Student: The target is prefoldin subunit 1 from Naegleria, possibly just one domain of it: MSEKSVSQLIEEQSQIQELIQTILIDQEQINQLRLKHKQASQAEQSIEKMKDDEKIWSCGAGGFFLLTSVKEMRETLSEEKNMCKQEQTELSKHVEESQKLLHSLDPHDVYKLQQQYLQ

The starting design is a 66-residue minibinder: SGALREEFVALLEELLEAQEKLPPEQRPLGDGIDAPLAMFDGSDEAEAKKMIISVKVAIPWVRLRQ

Backbone model:
């Protein structure tokens, strides 16, 4: 007979559900960061053949098109890509940790299989 | 240049759609596409190509800020 109380079993089920929700939220955030990285890459492709000295329009704060240098735009886009990659890496590690903990609480993958069918 | 103009109009329409989620004061195309299109029509081919590139950059830039 199990030594766990009904209260302990309810707490374990609650912890499993919280982990599943955390994994789903993090995976959605990773998807949005992947999209933002792709958008920054598309903008980089659009200016790929231009010289750093050339001027292009940019959307400035307050809804103005401002002339800016291609160099400045490349620097901004590169920084956005780096931030997206860094955040993706941090979230991916968090997902891996959450998945390992979920498996330790759900070793027969009952909730993992249920989750696959709901997606 | 007719093909360039068609491309520019399509890009401006995509930018209009992308900017709708921004507050009005942050929108690059405040009153629609008539003003940038008039600038395009008054530009030589080299400047027109730069305008096309600028809108291609603006679209993902606007989406990044959402």
């Amino acid at each position: 007979m199990s030594e766990k109380s009904v209260s302990q079993l309810i707490e374990e089920q609650s912890q499993i559900q919280e982990l599943i929700q955390t994994i789903l939220i993090d995976q959605e955030q990773i998807n949005q960061l992947r999209l933002k990285h792709k958008q920054a890459s598309q903008a980089e492709q659009s200016i790929e053949k231009m010289k750093d000295d050339e001027k292009i329009w940019s959307c400035g704060a307050g809804g103005f098109f401002l002339l800016t240098s291609v160099k400045e735009m490349r620097e901004t886009l590169s920084e956005e890509k780096n931030m997206c990659k860094q955040e993706q890496t941090e979230l991916s590690k968090h997902v891996e940790e959450s998945q390992k903990l979920l498996h330790s609480l759900d070793p027969h993958d009952v909730y993992k299989l249920q989750q696959q069918y709901l997606q | 240049s007719g093909a360039l103009r068609e491309e520019f109009v399509a890009l401006l329409e995509e930018l209009l759609e992308a900017q709708e989620k921004l507050p009005p004061e942050q929108r690059p195309l405040g009153d629609g596409i008539d003003a940038p299109l008039a600038m395009f029509d008054g530009s030589d081919e080299a400047e027109a190509k730069k305008m096309i590139i600028s809108v291609k950059v603006a679209i993902p830039w606007v989406r990044l800020r959402q």

What is the site like?

Tutor: The target offers helical surfaces around Gln39, Ala43, Met73 and Glu80, beside strands carrying Trp57, Cys59 and Phe65, joined by a glycine-rich turn. Every structure and binding effect here is computed, not measured.

Student: What happens on changing proline 36 to tryptophan, in the binder's second helix?

Tutor: Predicted affinity is higher. The starting design has no reliable placement on the target, whereas Trp36 settles against the target's Trp57 and Phe65. Its broad ring probably gives that aromatic patch a partner that proline cannot supply. This becomes the best design so far.

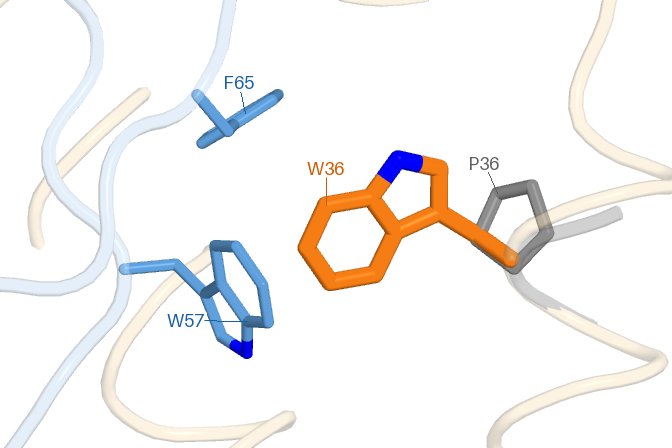
Proline 36 to tryptophan beside target Trp57 and Phe65, with the old side chain gray, the new one orange and target residues blue. Only one of the repeated predictions is pictured each time, with dashes for its possible hydrogen bonds; a bond that most other predictions lack is treated as absent in the text.

Student: And leucine 64 to alanine, in the third helix?

Tutor: That design ranks far lower. Leu64 rests against the target's Lys36 and Glu80, and with alanine the binding pose becomes uncertain. A methyl group is presumably too small to span that space. Leucine stays.

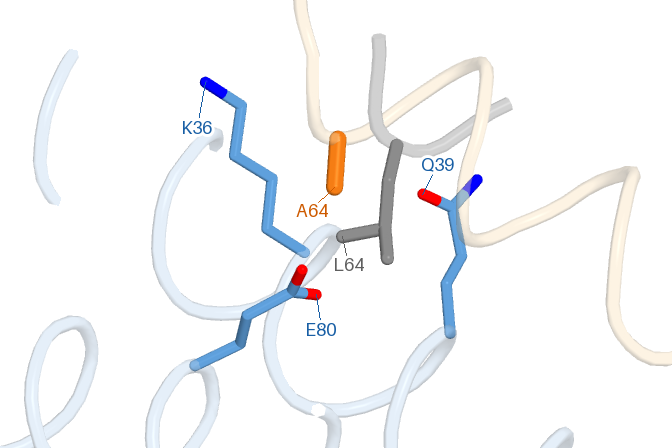
Leucine 64 to alanine, with target Lys36, Gln39 and Glu80.

Student: What about its neighbor, arginine 63 to lysine?

Tutor: It ranks about the same. Arg63 leans on the target's Gln39, which lysine only grazes, and the binder's Leu64 loses contact with target Glu80. Another long, positive side chain seems adequate, but arginine is kept.

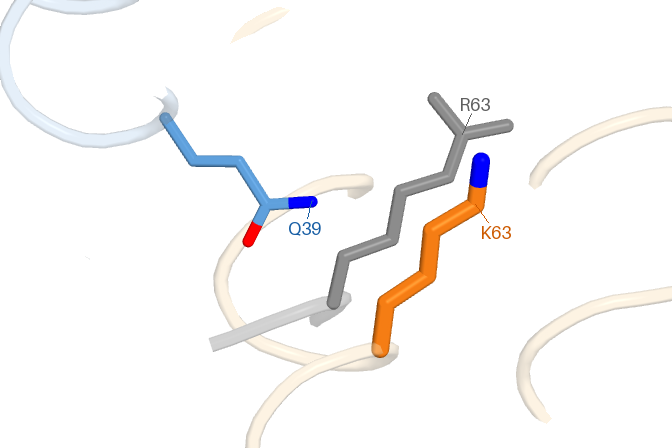
Arginine 63 to lysine, with target Gln39.

Student: How does leucine 64 to aspartate fare?

Tutor: It is predicted to bind much more weakly. Leucine's fit against target Lys36 and Glu80 gives way to an unreliable pose. Aspartate is short, costly to strip of water and possibly repelled by Glu80, so leucine remains.

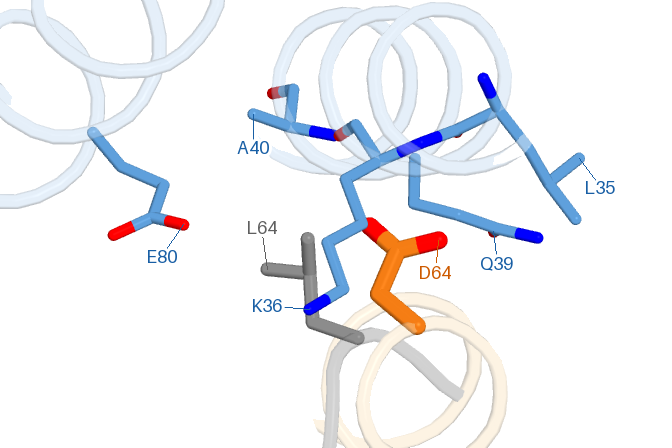
Leucine 64 to aspartate, laid onto the earlier pose, with target Leu35, Lys36, Gln39, Ala40 and Glu80.

Student: And arginine 63 to aspartate?

Tutor: This underperforms in silico and is dropped. Where arginine lay against target Gln39, there is now no dependable pose. Since lysine is tolerated, length or positive charge may matter, though aspartate removes both at once.

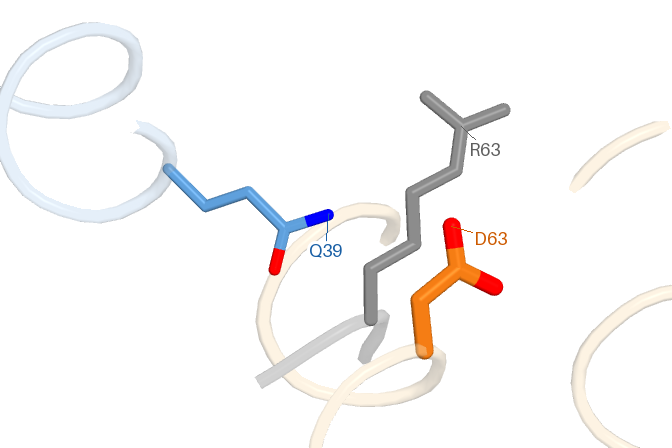
Arginine 63 to aspartate, with target Gln39.

Student: What does leucine 64 to isoleucine do?

Tutor: The replacement is computed to be favorable. Isoleucine keeps the contact with target Glu80 and trades Lys36 for Gln39 and Ala40, although the binder's Arg65 loses its hydrogen bond to the backbone of target Cys59. The same hydrophobic bulk, branched differently, apparently fits better. The best design so far now carries Trp36 and Ile64.

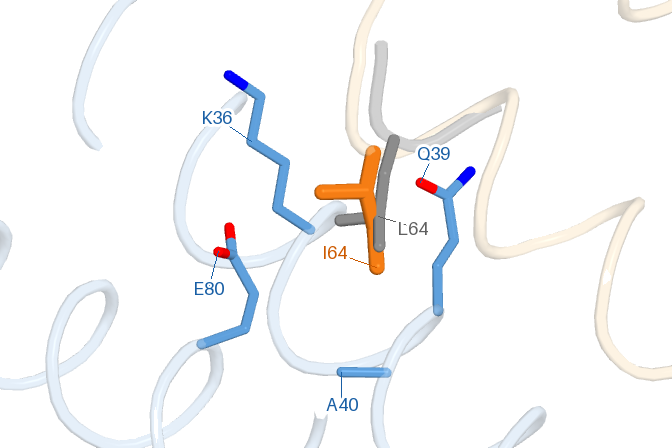
Leucine 64 to isoleucine, with target Lys36, Gln39, Ala40 and Glu80.

Student: What about proline 60 to arginine, in the same helix?

Tutor: It is predicted to bind much more tightly. Proline touches the target's Gln39 and Ala43. Arginine keeps those contacts, reaches Gln42 and donates hydrogen bonds to both glutamines. Removing a proline may also steady the helix.

Elsewhere, binder Lys50 gains a salt bridge with target Glu54, and binder Ile53 meets target Ser46. The binder's Trp61 gains target Met73 while giving up its packing and backbone hydrogen bond with Cys59. The benefit may therefore be spread along the helix. Arg60 joins the best design so far.

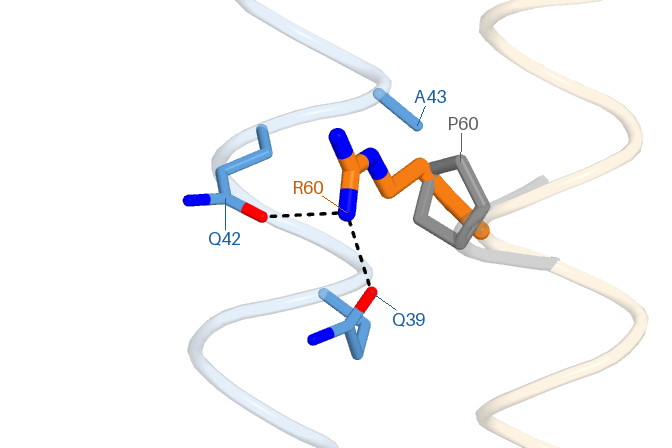
Proline 60 to arginine, with target Gln39, Gln42 and Ala43.

Student: And serine 54 to aspartate, earlier in that helix?

Tutor: Predicted affinity is far lower. Ser54 nestles against the target's Trp57 and hydrogen-bonds to its backbone, while the aspartate design cannot be placed with confidence. A larger, charged group that cannot donate a hydrogen bond probably suits this close approach poorly. Serine stays.

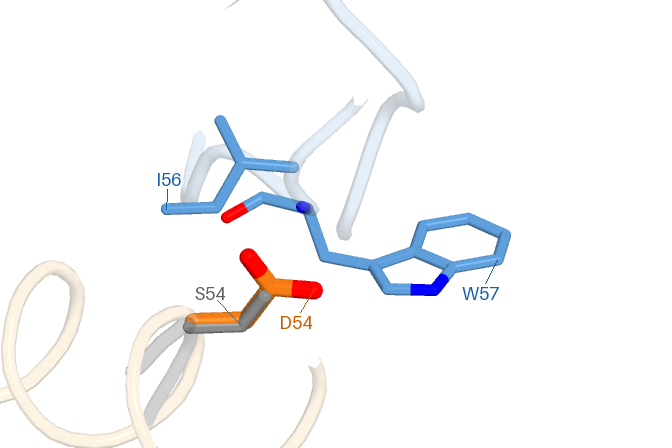
Serine 54 to aspartate, laid onto the earlier pose, with target Ile56 and Trp57.

Student: What comes of arginine 60 to glutamate?

Tutor: The design ranks far lower. Glutamate still touches target Gln39 and Ala43, but loses Gln42 and the hydrogen bonds. The binder's Pro28 and Ala58 also leave target Phe65, and its Trp61 leaves Glu80. Arginine's reach and donor groups seem to help seat the whole interface, and it is retained.

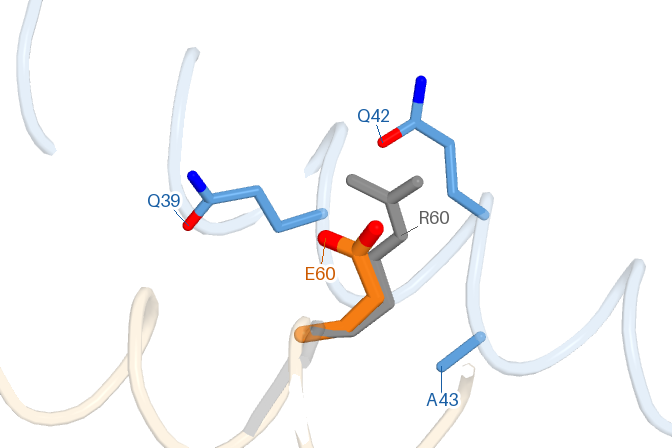
Arginine 60 to glutamate, with target Gln39, Gln42 and Ala43.

Student: What about glutamine 26 to aspartate, in a binder loop?

Tutor: Predicted affinity is essentially unchanged. Either residue only skims the target's turn at Ala61, Gly62 and Gly63, so there is probably little to gain or lose. Glutamine is kept.

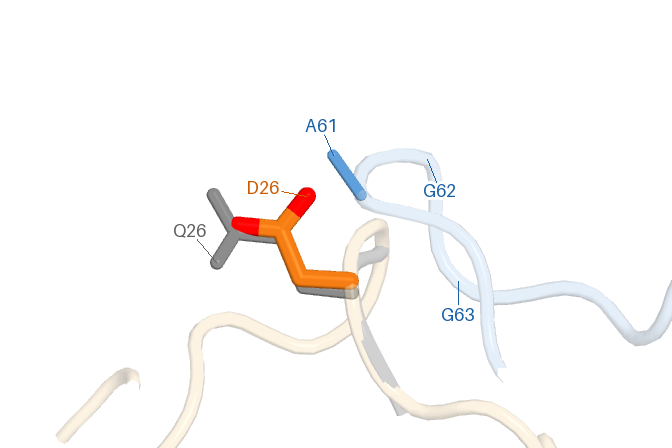
Glutamine 26 to aspartate, with target Ala61, Gly62 and Gly63.

Student: And isoleucine 64 to alanine?

Tutor: It is computed to be strongly unfavorable and is discarded. Isoleucine sits against target Gln39, Ala40 and Glu80, and alanine again leaves the pose in doubt. Even Arg60 apparently cannot make up for the missing bulk.

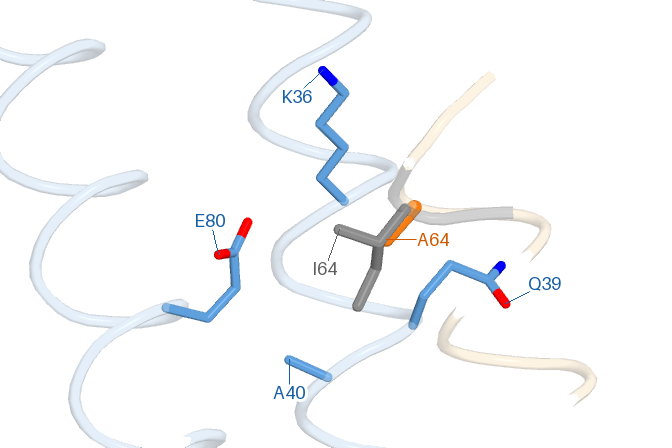
Isoleucine 64 to alanine, laid onto the earlier pose, with target Lys36, Gln39, Ala40 and Glu80.

Student: How about tryptophan 61 to serine, in the third helix?

Tutor: That underperforms by a wide margin in silico. Trp61 covers the target's Met73, Thr76, Leu77 and Glu80, whereas serine merely brushes Cys59. This partly hydrophobic stretch of helix likely needs a large nonpolar partner, so tryptophan stays.

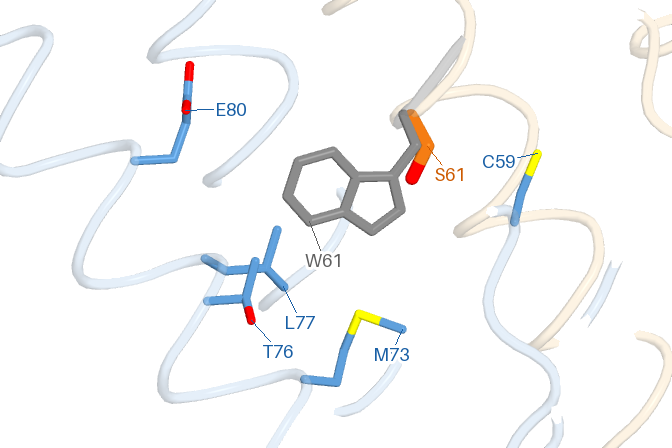
Tryptophan 61 to serine, with target Cys59, Met73, Thr76, Leu77 and Glu80.

Student: And arginine 65 to asparagine, near the binder's end?

Tutor: The ranking hardly moves. In the best design so far, Arg65 touches target Ala61 and again hydrogen-bonds to the Cys59 backbone. Asparagine bonds to the backbone of target Gly60 instead, and the binder's Trp61 picks up both Cys59 and Gly60. The exchange looks roughly even, and arginine remains.

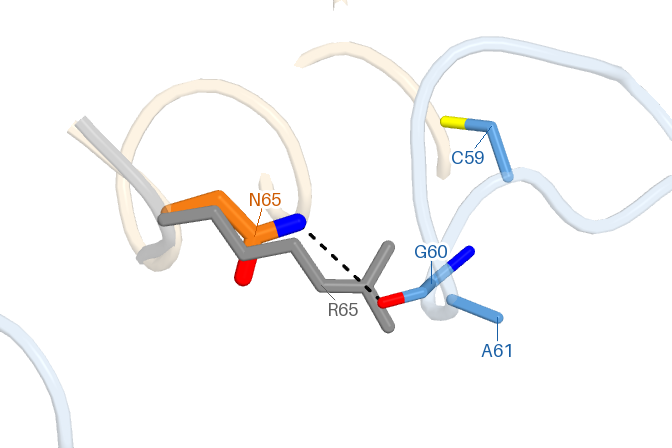
Arginine 65 to asparagine, with target Cys59, Gly60 and Ala61.

Student: What does isoleucine 64 to valine do?

Tutor: It is predicted to bind far more weakly. Valine is only one carbon smaller, yet the fit against target Gln39, Ala40 and Glu80 gives way to an uncertain pose. Valine branches like isoleucine and leucine is tolerated, so sufficient size looks like the first requirement. Isoleucine stays.

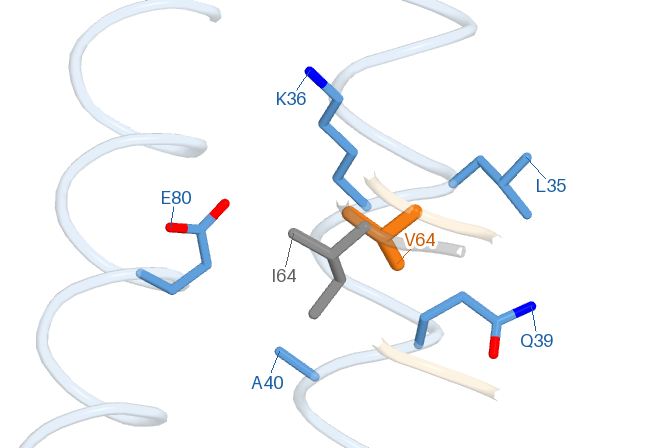
Isoleucine 64 to valine, laid onto the earlier pose, with target Leu35, Lys36, Gln39, Ala40 and Glu80.

Student: What about proline 28 to histidine, in the binder's loop?

Tutor: This design ranks lower. Pro28 lies against target Cys59 and Phe65, while histidine contacts Gly62 instead. Binder Leu29 moves onto target Cys59 and Gly63, and binder Arg65 loses target Ala61. Proline's compact, rigid ring may hold the loop better against Phe65, and it is kept.

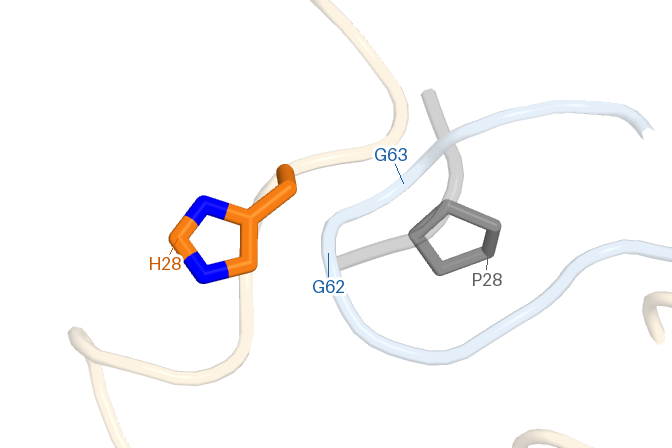
Proline 28 to histidine, with the old binder laid onto the new pose beside target Gly62 and Gly63.

Student: And lysine 56 to threonine, in the third helix?

Tutor: Predicted affinity is much lower, so lysine stays. Both residues make only glancing contact with target Ser46, and binder Arg65 loses target Ala61. These contacts do not explain so large a drop. Threonine's poorer helix-forming tendency is one possibility.

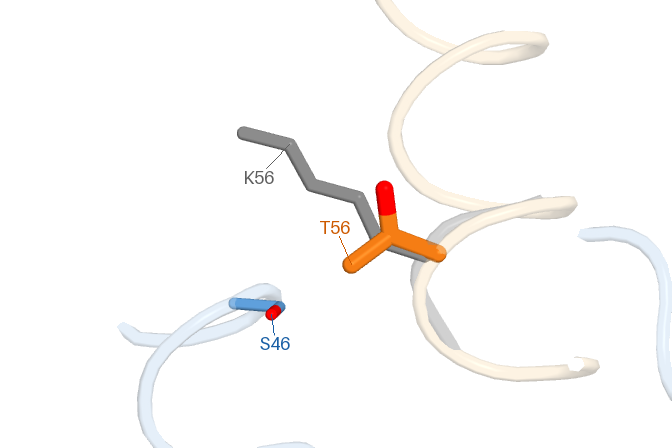
Lysine 56 to threonine, with target Ser46.

Student: Which design is best overall?

Tutor: The one combining proline 36 to tryptophan, leucine 64 to isoleucine and proline 60 to arginine. It ranks far higher than the start and has a confidently predicted interface.

Its sequence is: SGALREEFVALLEELLEAQEKLPPEQRPLGDGIDAWLAMFDGSDEAEAKKMIISVKVAIRWVRIRQ

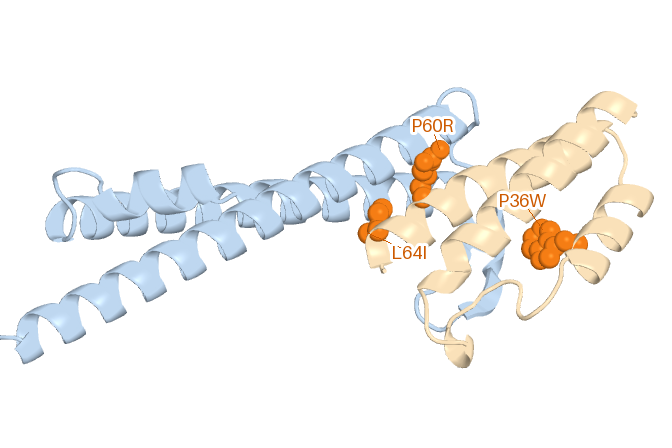
The final complex, with the target pale blue, the binder pale orange and side chains that differ from the start as orange spheres.

Student: So what does this target want from a binder?

Tutor: The predictions favor a helix that engages both the target's helices and its strands. On the helical side, they favor a long hydrogen-bond donor at binder position 60 for target Gln39 and Gln42, a large aromatic at 61 for Met73 and Leu77, and a hydrophobic residue of isoleucine's size at 64 for Gln39, Ala40 and Glu80.

On the strand side, they favor binder Trp36 against target Trp57 and Phe65, compact Pro28 beside Phe65, and a small hydroxyl at binder position 54 for the target's Trp57 backbone. The binder's Lys50, Ile53, Val57 and Ala58 also make contacts, though their individual importance is untested.

Binder positions 26 and 65 appear to tolerate another polar residue, and 63 accepts arginine or lysine. The predictions argue against acidic residues at 54, 60, 63 or 64, smaller side chains at 61 or 64, proline at 36 or 60, histidine at 28 and threonine at 56.